Engineer: The target is a bacterial hemoglobin, a heme protein of the globin family, and the binder is a nanobody of 114 residues. Where does it sit?

Analyst: On a mostly helical surface bordered by loops, with hydrophobic patches and some acidic side chains. Every structure and every change in binding discussed here is a prediction, and none is a measurement.

Engineer: The target sequence is: MTPQQVSLIRRQFGIVAERKDDFAAAFYDALFYVDPTLRPLFPADMRPARQQFVKALAHAILALDDLDAVIEDVRALGLRHVGYGAEPDQDNVVGEALLSALAETLGEAFDGSAQAAWALAYGTMTDVMAGPAAGVPRLHA

The starting nanobody is: DVQLQESGGGLVQAGGSLRLSCAASGSTSSIVVMGWWRQAPGKEREFVARIDNGGYKLLADSVKGRFTISIDSAENTLALQMNRLKPEDTAVYYCFAFYFRRYWGQGTQVTVSS

Computed backbone of the complex, before any changes:
């Protein structure tokens, strides 16, 4: 990622953070739409999960050049902690939900450059989640 | 959606070379990373190499100096040049593309005989 891409993501996360409740709601709505089998894995009151997701994302965005330092926040963005994602394609639902929530929250600000920057940032987070056990070398921002 | 088609796999003797290709079609303009993973019998899928849309390349330590990754953006074709092949490189090689999710090809078999 370039310094310009990191700056863009952090600036746009400022917009996301101002609308954090709506953003997190959009994320989980999209997640359960993409895979309804996830809904029983979560409690009826989604407020704690929404707050944790935004907090984890904020920590990852602030530490894009050192995601290992916030590895527990990076892992919290995934679904392994609720027993989901054993198959290679199952963890794709997080990326799809994130894309949907960003597009809804950012609107016209989510242009081609923003889409590429956020995609690379999320891709770096998933590489860190996979880690050395999958043969993925450590990445530097 | 993105569709990926691998080609170029086969049987080769140790020390030989193969060139894998992956053709991408569909909604490819958004793709930010392309690359290769492989899976040997009885093992989990492991990373081989990737290239991002800025040209930054990353290769697994086990293939550095032997494998080269490249992309022809005009043809949307990813290539993996594999030199000095070893029996340990025997696996199904999967092309992937990434845009918030991973898209996978069906895989191509590479068999390196001793």
């Amino acid at each position: 990622m370039t310094p310009q891409q990191v700056s863009l993501i952090r600036r746009q996360f400022g917009i996301v953070a101002e609308r954090k409740d709506d953003f997190a709601a959009a994320f989980y709505d999209a997640l359960f739409y993409v895979d309804p089998t996830l809904r029983p894995l979560f409690p009826a009151d989604m407020r704690p999960a929404r707050q944790q997701f935004v907090k984890a994302l904020a920590h990852a965005i602030l530490a894009l050049d050192d995601l290992d330092a916030v590895i527990e926040d990076v892992r919290a963005l995934g679904l392994r902690h609720v027993g989901y994602g054993a198959e290679p394609d199952q963890d794709n639902v997080v990326g799809e939900a994130l894309l949907s929530a960003l597009a809804e929250t950012l609107g016209e600000a989510f242009d081609g450059s923003a889409q590429a920057a956020w995609a690379l940032a999320y891709g770096t987070m998933t590489d860190v989640m996979a880690g050395p056990a999958a043969g993925v070398p450590r990445l530097h921002a | 959606d993105v569709q990926l088609q691998e080609s170029g796999g086969g049987l080769v003797q140790a020390g030989g070379s193969l060139r894998l290709s992956c053709a991408a079609s569909g909604s490819t303009s958004s793709i930010v990373v392309m690359g290769w993973w492989r899976q040997a019998p009885g093992k989990e899928r492991e990373f081989v190499a990737r290239i991002d849309n800025g040209g930054y390349k990353l290769l697994a330590d086990s293939v550095k100096g032997r494998f080269t990754i490249s992309i022809d953006s005009a043809e949307n074709t990813l290539a993996l040049q594999m030199n000095r092949l070893k029996p340990e490189d025997t696996a199904v090689y999967y092309c992937f593309a990434f845009y918030f999710r991973r898209y996978w090809g069906q895989g191509t078999q590479v068999t390196v005989s001793s």

Numbering runs sequentially along each chain, without an antibody scheme. Which parts of the binder make contact?

Analyst: CDR3 lies against the target's helices, joined by V32 from CDR1 and R50 from CDR2. The binder's W37, F47 and L58 cover the target's stretch from A134 to L139. This is the initial working design, against which variants are compared until one replaces it.

Engineer: Would F100->I be a step backward for this binder?

Analyst: Yes, predicted binding worsens sharply. F100, in CDR3, nestles among the target's G95, L98, L99, L102, F110, W118, A119 and Y122. With isoleucine, the binder has no reliable placement. The side chain is still hydrophobic, but shorter and branched near the backbone, so it probably cannot fill the pocket as a flat ring does.

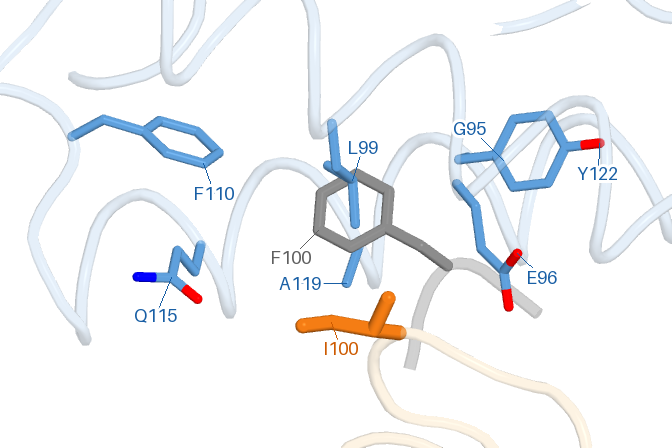
F100->I near the target's G95, L99, F110 and Y122, with the old side chain gray, the new one orange and target residues blue. Dashes in these pictures mark polar contacts in a single prediction; a bond that most other predictions lack is treated as absent in the text.

Engineer: Does R102->S tend to improve or spoil binding?

Analyst: It is predicted to spoil it. R102, in CDR3, makes a backbone hydrogen bond to the target's N92 and a salt bridge with D127. Serine keeps the backbone bond but has neither the reach nor the charge for the salt bridge, which likely explains the decline.

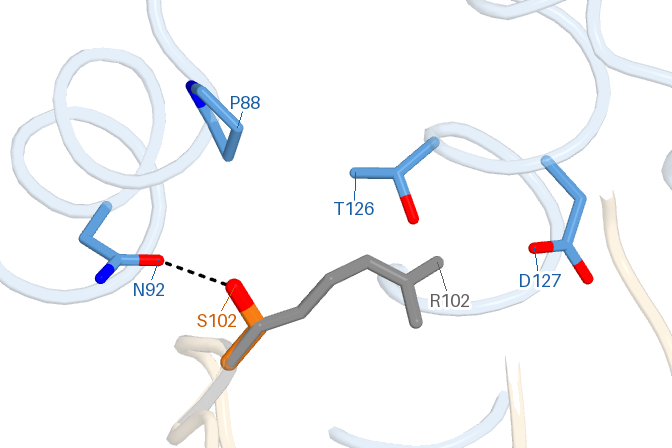
R102->S beside the target's N92, T126 and D127.

Engineer: F100->S: keep or toss, binding-wise?

Analyst: Toss; expected binding is far worse, and no convincing complex emerges. A small polar serine would leave the hydrophobic pocket around the target's L98, L99 and W118 largely empty, with little to replace the ring's packing.

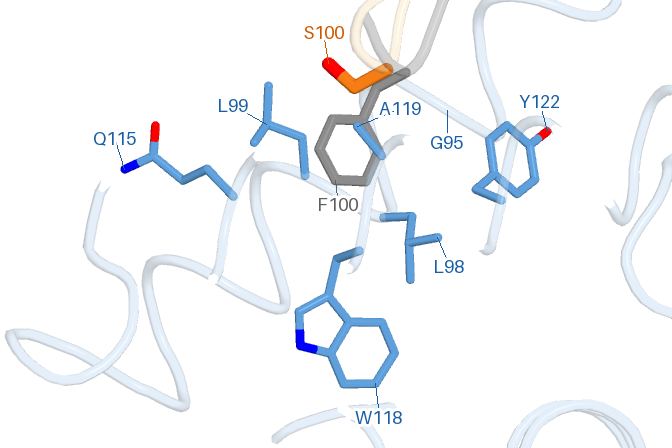
F100->S laid onto the earlier design's pose, near the target's L98, L99, W118 and Y122.

Engineer: If R50->A were made, would binding suffer?

Analyst: Yes, severely, according to the prediction. R50, in CDR2, forms a salt bridge with the target's D127, and with alanine the binder's position becomes uncertain. That acidic residue appears to want positive partners, although removing so long a side chain could also disturb the binder's own surface.

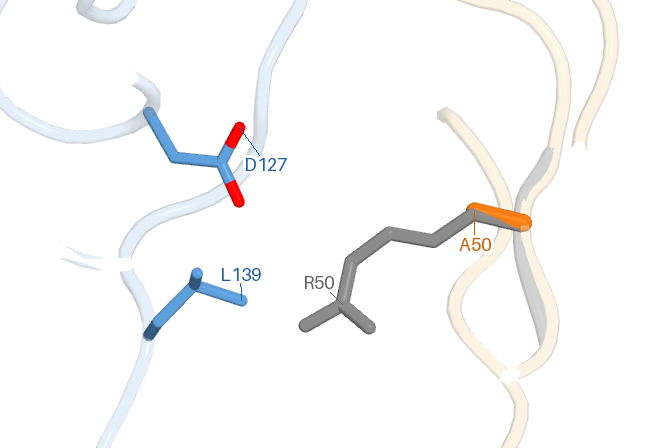
R50->A laid onto the earlier design's pose, with the target's D127 and L139.

Engineer: Would R101->E set the binder back?

Analyst: Yes, a long way in the modelling. R101, in CDR3, rests against the target's N92 and E96 and makes a salt bridge with E96. The glutamate variant has no dependable pose, plausibly because an attractive pair has become two neighbouring negative charges.

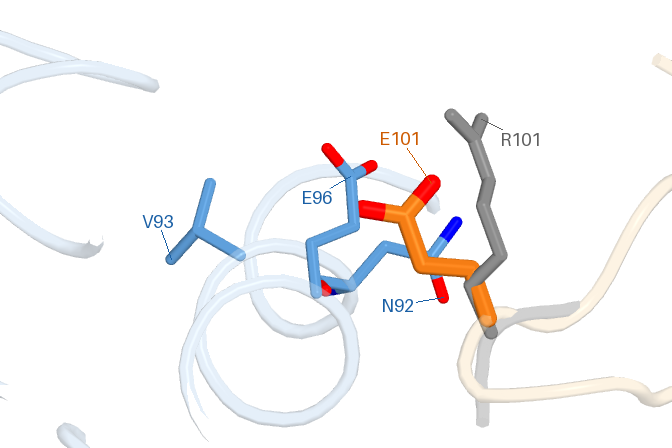
R101->E laid onto the earlier design's pose, near the target's N92, V93 and E96.

Engineer: Is Y99->A likely to help binding or hurt it?

Analyst: It is predicted to hurt it badly. The binder's Y99, in CDR3, lies against the target's Q115 and A119 and hydrogen-bonds to Q115. Alanine leaves the docking unresolved. It removes the ring and the hydroxyl together, so this variant alone cannot say which matters.

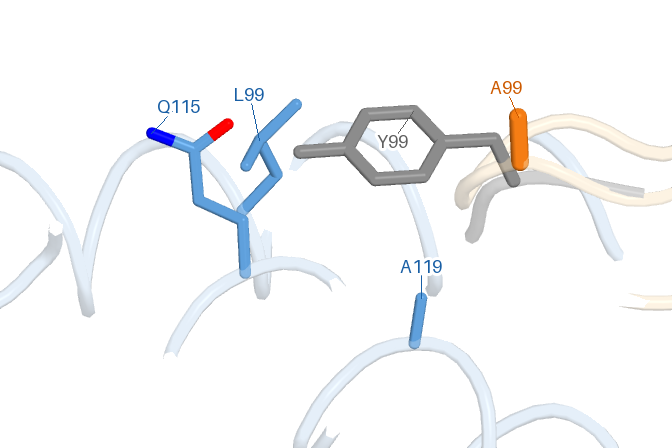
Y99->A beside the target's L99, Q115 and A119.

Engineer: N53->D: keep or toss?

Analyst: Toss; computed binding falls steeply, with no trustworthy placement. N53, in CDR2, only grazes the target's A116 and L120, so its contacts do not explain a loss this large. A charge beside that nonpolar patch might be costly, or the loop might change shape.

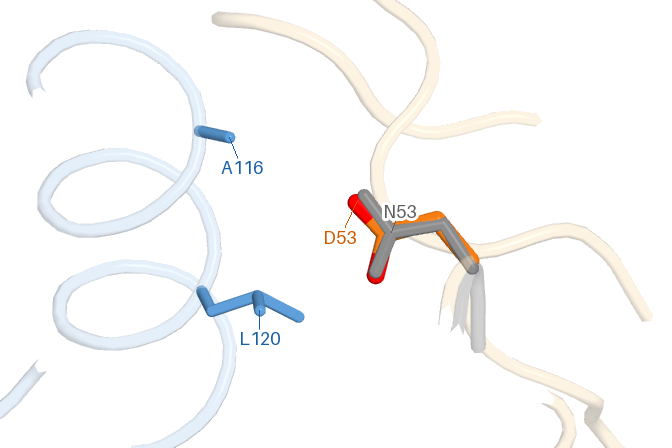
N53->D laid onto the earlier design's pose, near the target's A116 and L120.

Engineer: With F100->L, would binding suffer?

Analyst: Yes, predicted binding suffers greatly. The ring's snug contacts with the target's L99, F110, Y122 and their neighbours give way to an uncertain pose. Leucine branches farther from the backbone than isoleucine, yet also fails, suggesting that the pocket selects for size and shape as well as hydrophobicity.

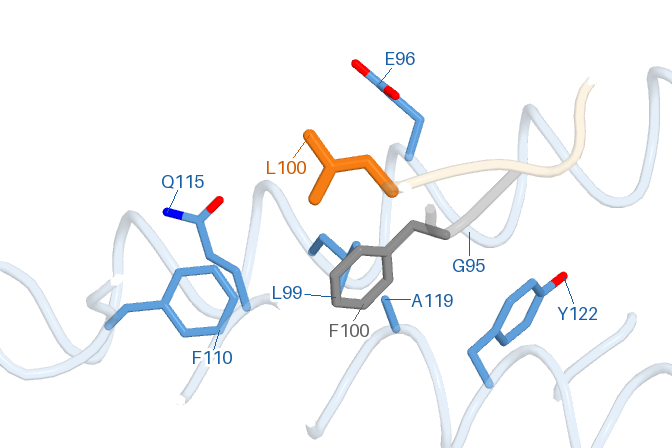
F100->L near the target's G95, L99, F110 and Y122.

Engineer: Would V32->I be a step backward?

Analyst: Yes, a large one by prediction. V32, in CDR1, fits against the target's A116, A119 and L120, while the isoleucine variant finds no clear seat. The difference is a single methylene group. Valine may already fill the space against this helix, leaving no room for more.

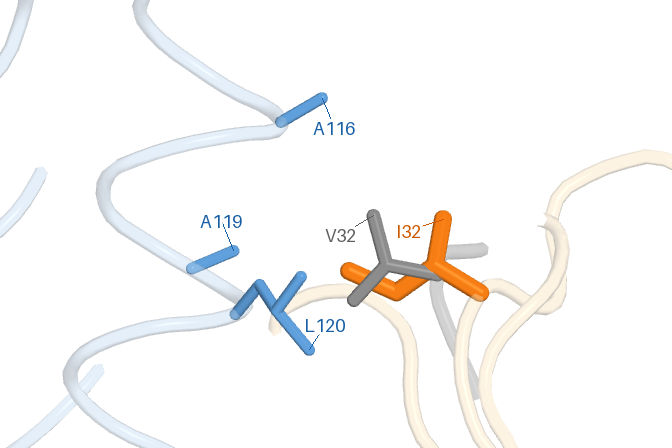
V32->I against the target's A116, A119 and L120.

Engineer: Does Y99->F tend to improve or spoil binding?

Analyst: It is predicted to improve it, and this variant becomes the working design. The hydrogen bond to the target's Q115 disappears, but the ring stays against Q115 and A119 and now touches the target's L99. Elsewhere, the binder's F47 loses contact with G135. Taken with the alanine result, this suggests that the ring is what counts, and that a fully nonpolar one suits the spot. A hydrogen bond may add little when burying its partners costs them their bonds to water.

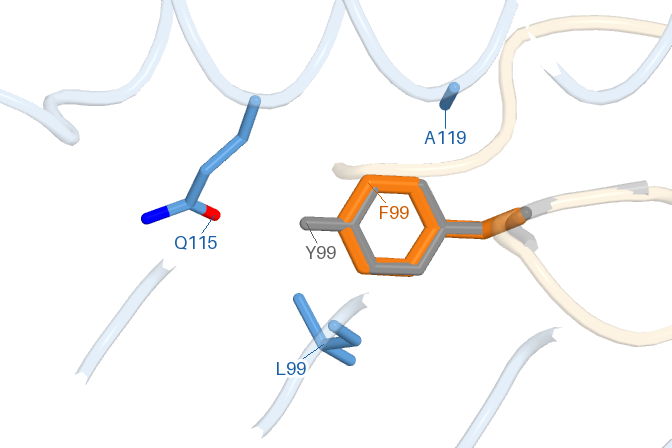
Y99->F beside the target's L99, Q115 and A119.

Engineer: On that design, F98->V: keep or toss?

Analyst: Toss; modelled binding is much worse. F98, in CDR3, lies over the target's Y122 and G123, and valine yields no credible arrangement. Glycine has no side chain, so it leaves a flat patch on the helix that a ring can cover. Valine is probably too short for that.

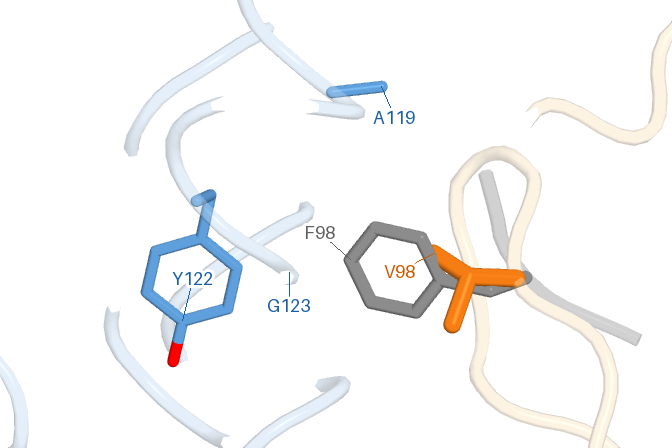
F98->V near the target's A119, Y122 and G123.

Engineer: If it were F98->I, would binding suffer?

Analyst: Yes, the predicted loss is again large, and the complex is poorly defined. One more carbon than valine does not make up for the ring's contact with the target's Y122 and G123. Both results point to a need for a broad, flat side chain, although both replacements also branch near the backbone and might alter the loop.

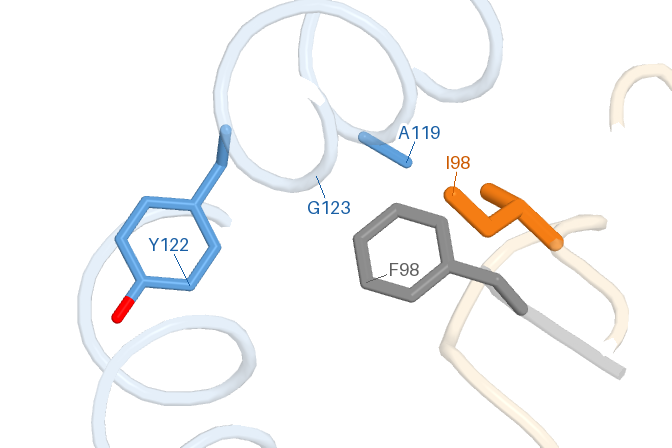
F98->I near the target's A119, Y122 and G123.

Engineer: Would F100->Y be a step backward?

Analyst: Yes, expected binding drops heavily, and the binder cannot be placed with confidence. Tyrosine keeps the ring but adds a hydroxyl at its tip. Among the target's L98, L102, F110 and W118, where phenylalanine packs, that group may lack both room and a polar partner.

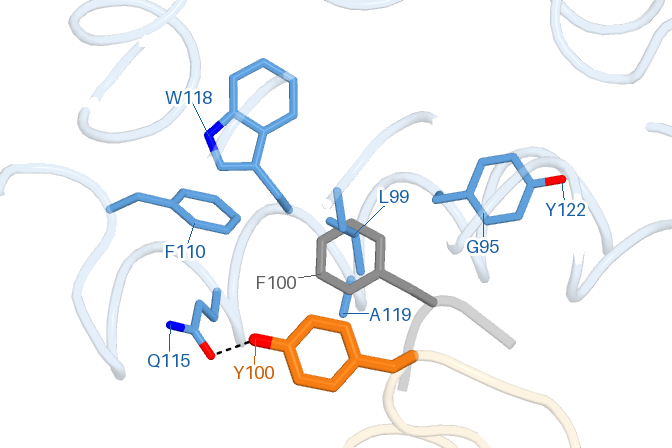
F100->Y near the target's G95, L99, F110, W118 and Y122.

Engineer: Does G54->N tend to help or harm binding?

Analyst: It is predicted to help, so it joins Y99->F in the working design. G54, in CDR2, has no consistent contact with the target, whereas asparagine hydrogen-bonds to the target's Q5. Elsewhere, the binder's F47 regains its contact with G135 and F100 loses its contact with Y122. The new bond is the likeliest source of the gain, since an amide can pair with glutamine at the edge of the site without adding charge.

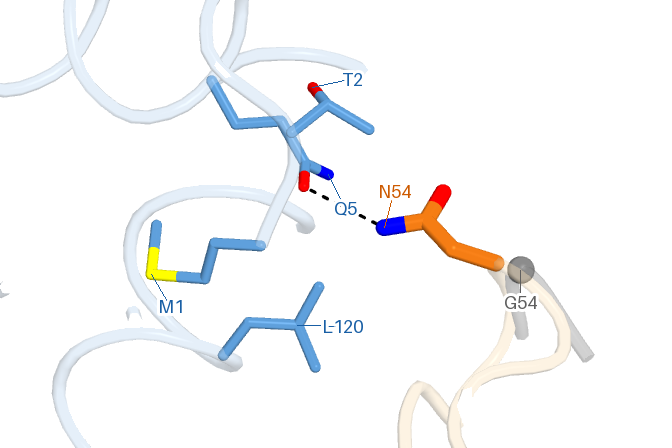
G54->N near the target's M1, T2, Q5 and L120.

Engineer: With N54 in place, F100->Y: keep or toss?

Analyst: Toss; computed binding is far worse here too. This time there is a pose to inspect. Phenylalanine contacts the target's G95, L98, L99, L102, W118 and A119, but tyrosine retains only L99. That fits the idea that the hydroxyl stops the ring from seating in the pocket.

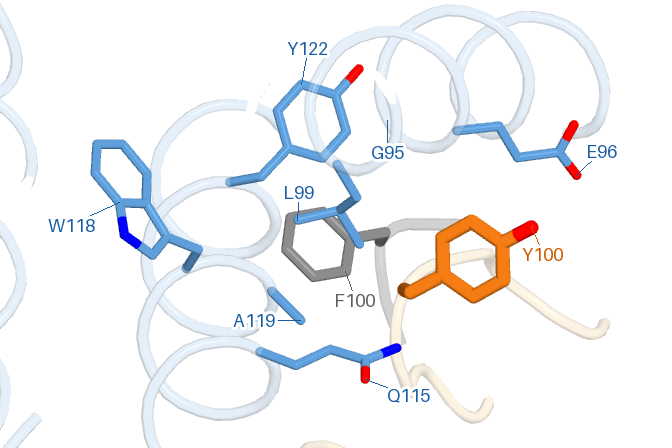
F100->Y in the N54 design, near the target's G95, L99, W118 and A119.

Engineer: If V33->I were made, would binding suffer?

Analyst: No, it is predicted to hold about steady, and the working design keeps valine. V33, in CDR1, just brushes the target's L120, while isoleucine settles against L120 and G123. There seems to be room for the extra carbon, unlike at position 32, but the added contact brings no clear benefit.

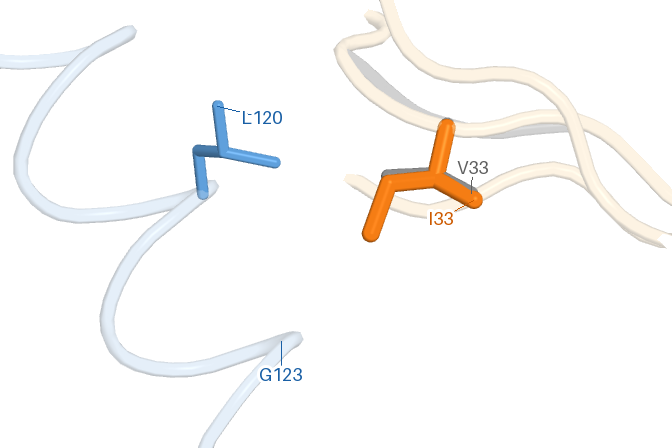
V33->I beside the target's L120 and G123.

Engineer: Which design comes out best overall?

Analyst: The one carrying G54->N/Y99->F. Its predicted binding is far better than that of the start, and its interface is modelled with confidence.

Its sequence is: DVQLQESGGGLVQAGGSLRLSCAASGSTSSIVVMGWWRQAPGKEREFVARIDNNGYKLLADSVKGRFTISIDSAENTLALQMNRLKPEDTAVYYCFAFFFRRYWGQGTQVTVSS

In this complex, the binder's D52 also rests on the target's L120, and R102 hydrogen-bonds to T126. F99 lies against Q115 and A119, but its contact with the target's L99 does not persist, so that contact is a doubtful explanation for its gain.

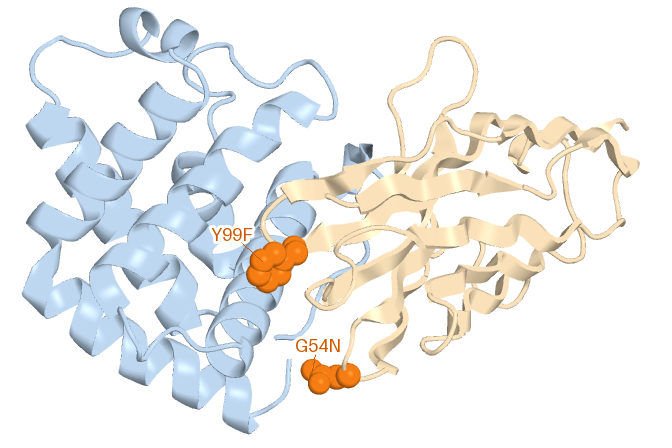
The whole final complex, with the target pale blue, the binder pale orange and the side chains of N54 and F99 as orange spheres.

Engineer: So what does this target want from a binder?

Analyst: The predictions favor a run of phenylalanines in CDR3: F98 over the target's Y122 and G123, F99 against Q115 and A119, and F100 in the hydrophobic pocket lined by L98, L99, L102 and W118. Around them, they favor arginines facing the target's acidic residues, with R101 at E96 and both R50 and R102 at D127. They also favor a compact valine at binder position 32 and an asparagine at 54 to reach the target's Q5. The binder's W37, F47 and L58 cover the target's A134 to L139 stretch, but no variant tests them.

They disfavor smaller side chains in place of the rings, a hydroxyl at binder position 100, extra bulk at 32, aspartate at 53, and removing or reversing the charges that meet the target's E96 and D127.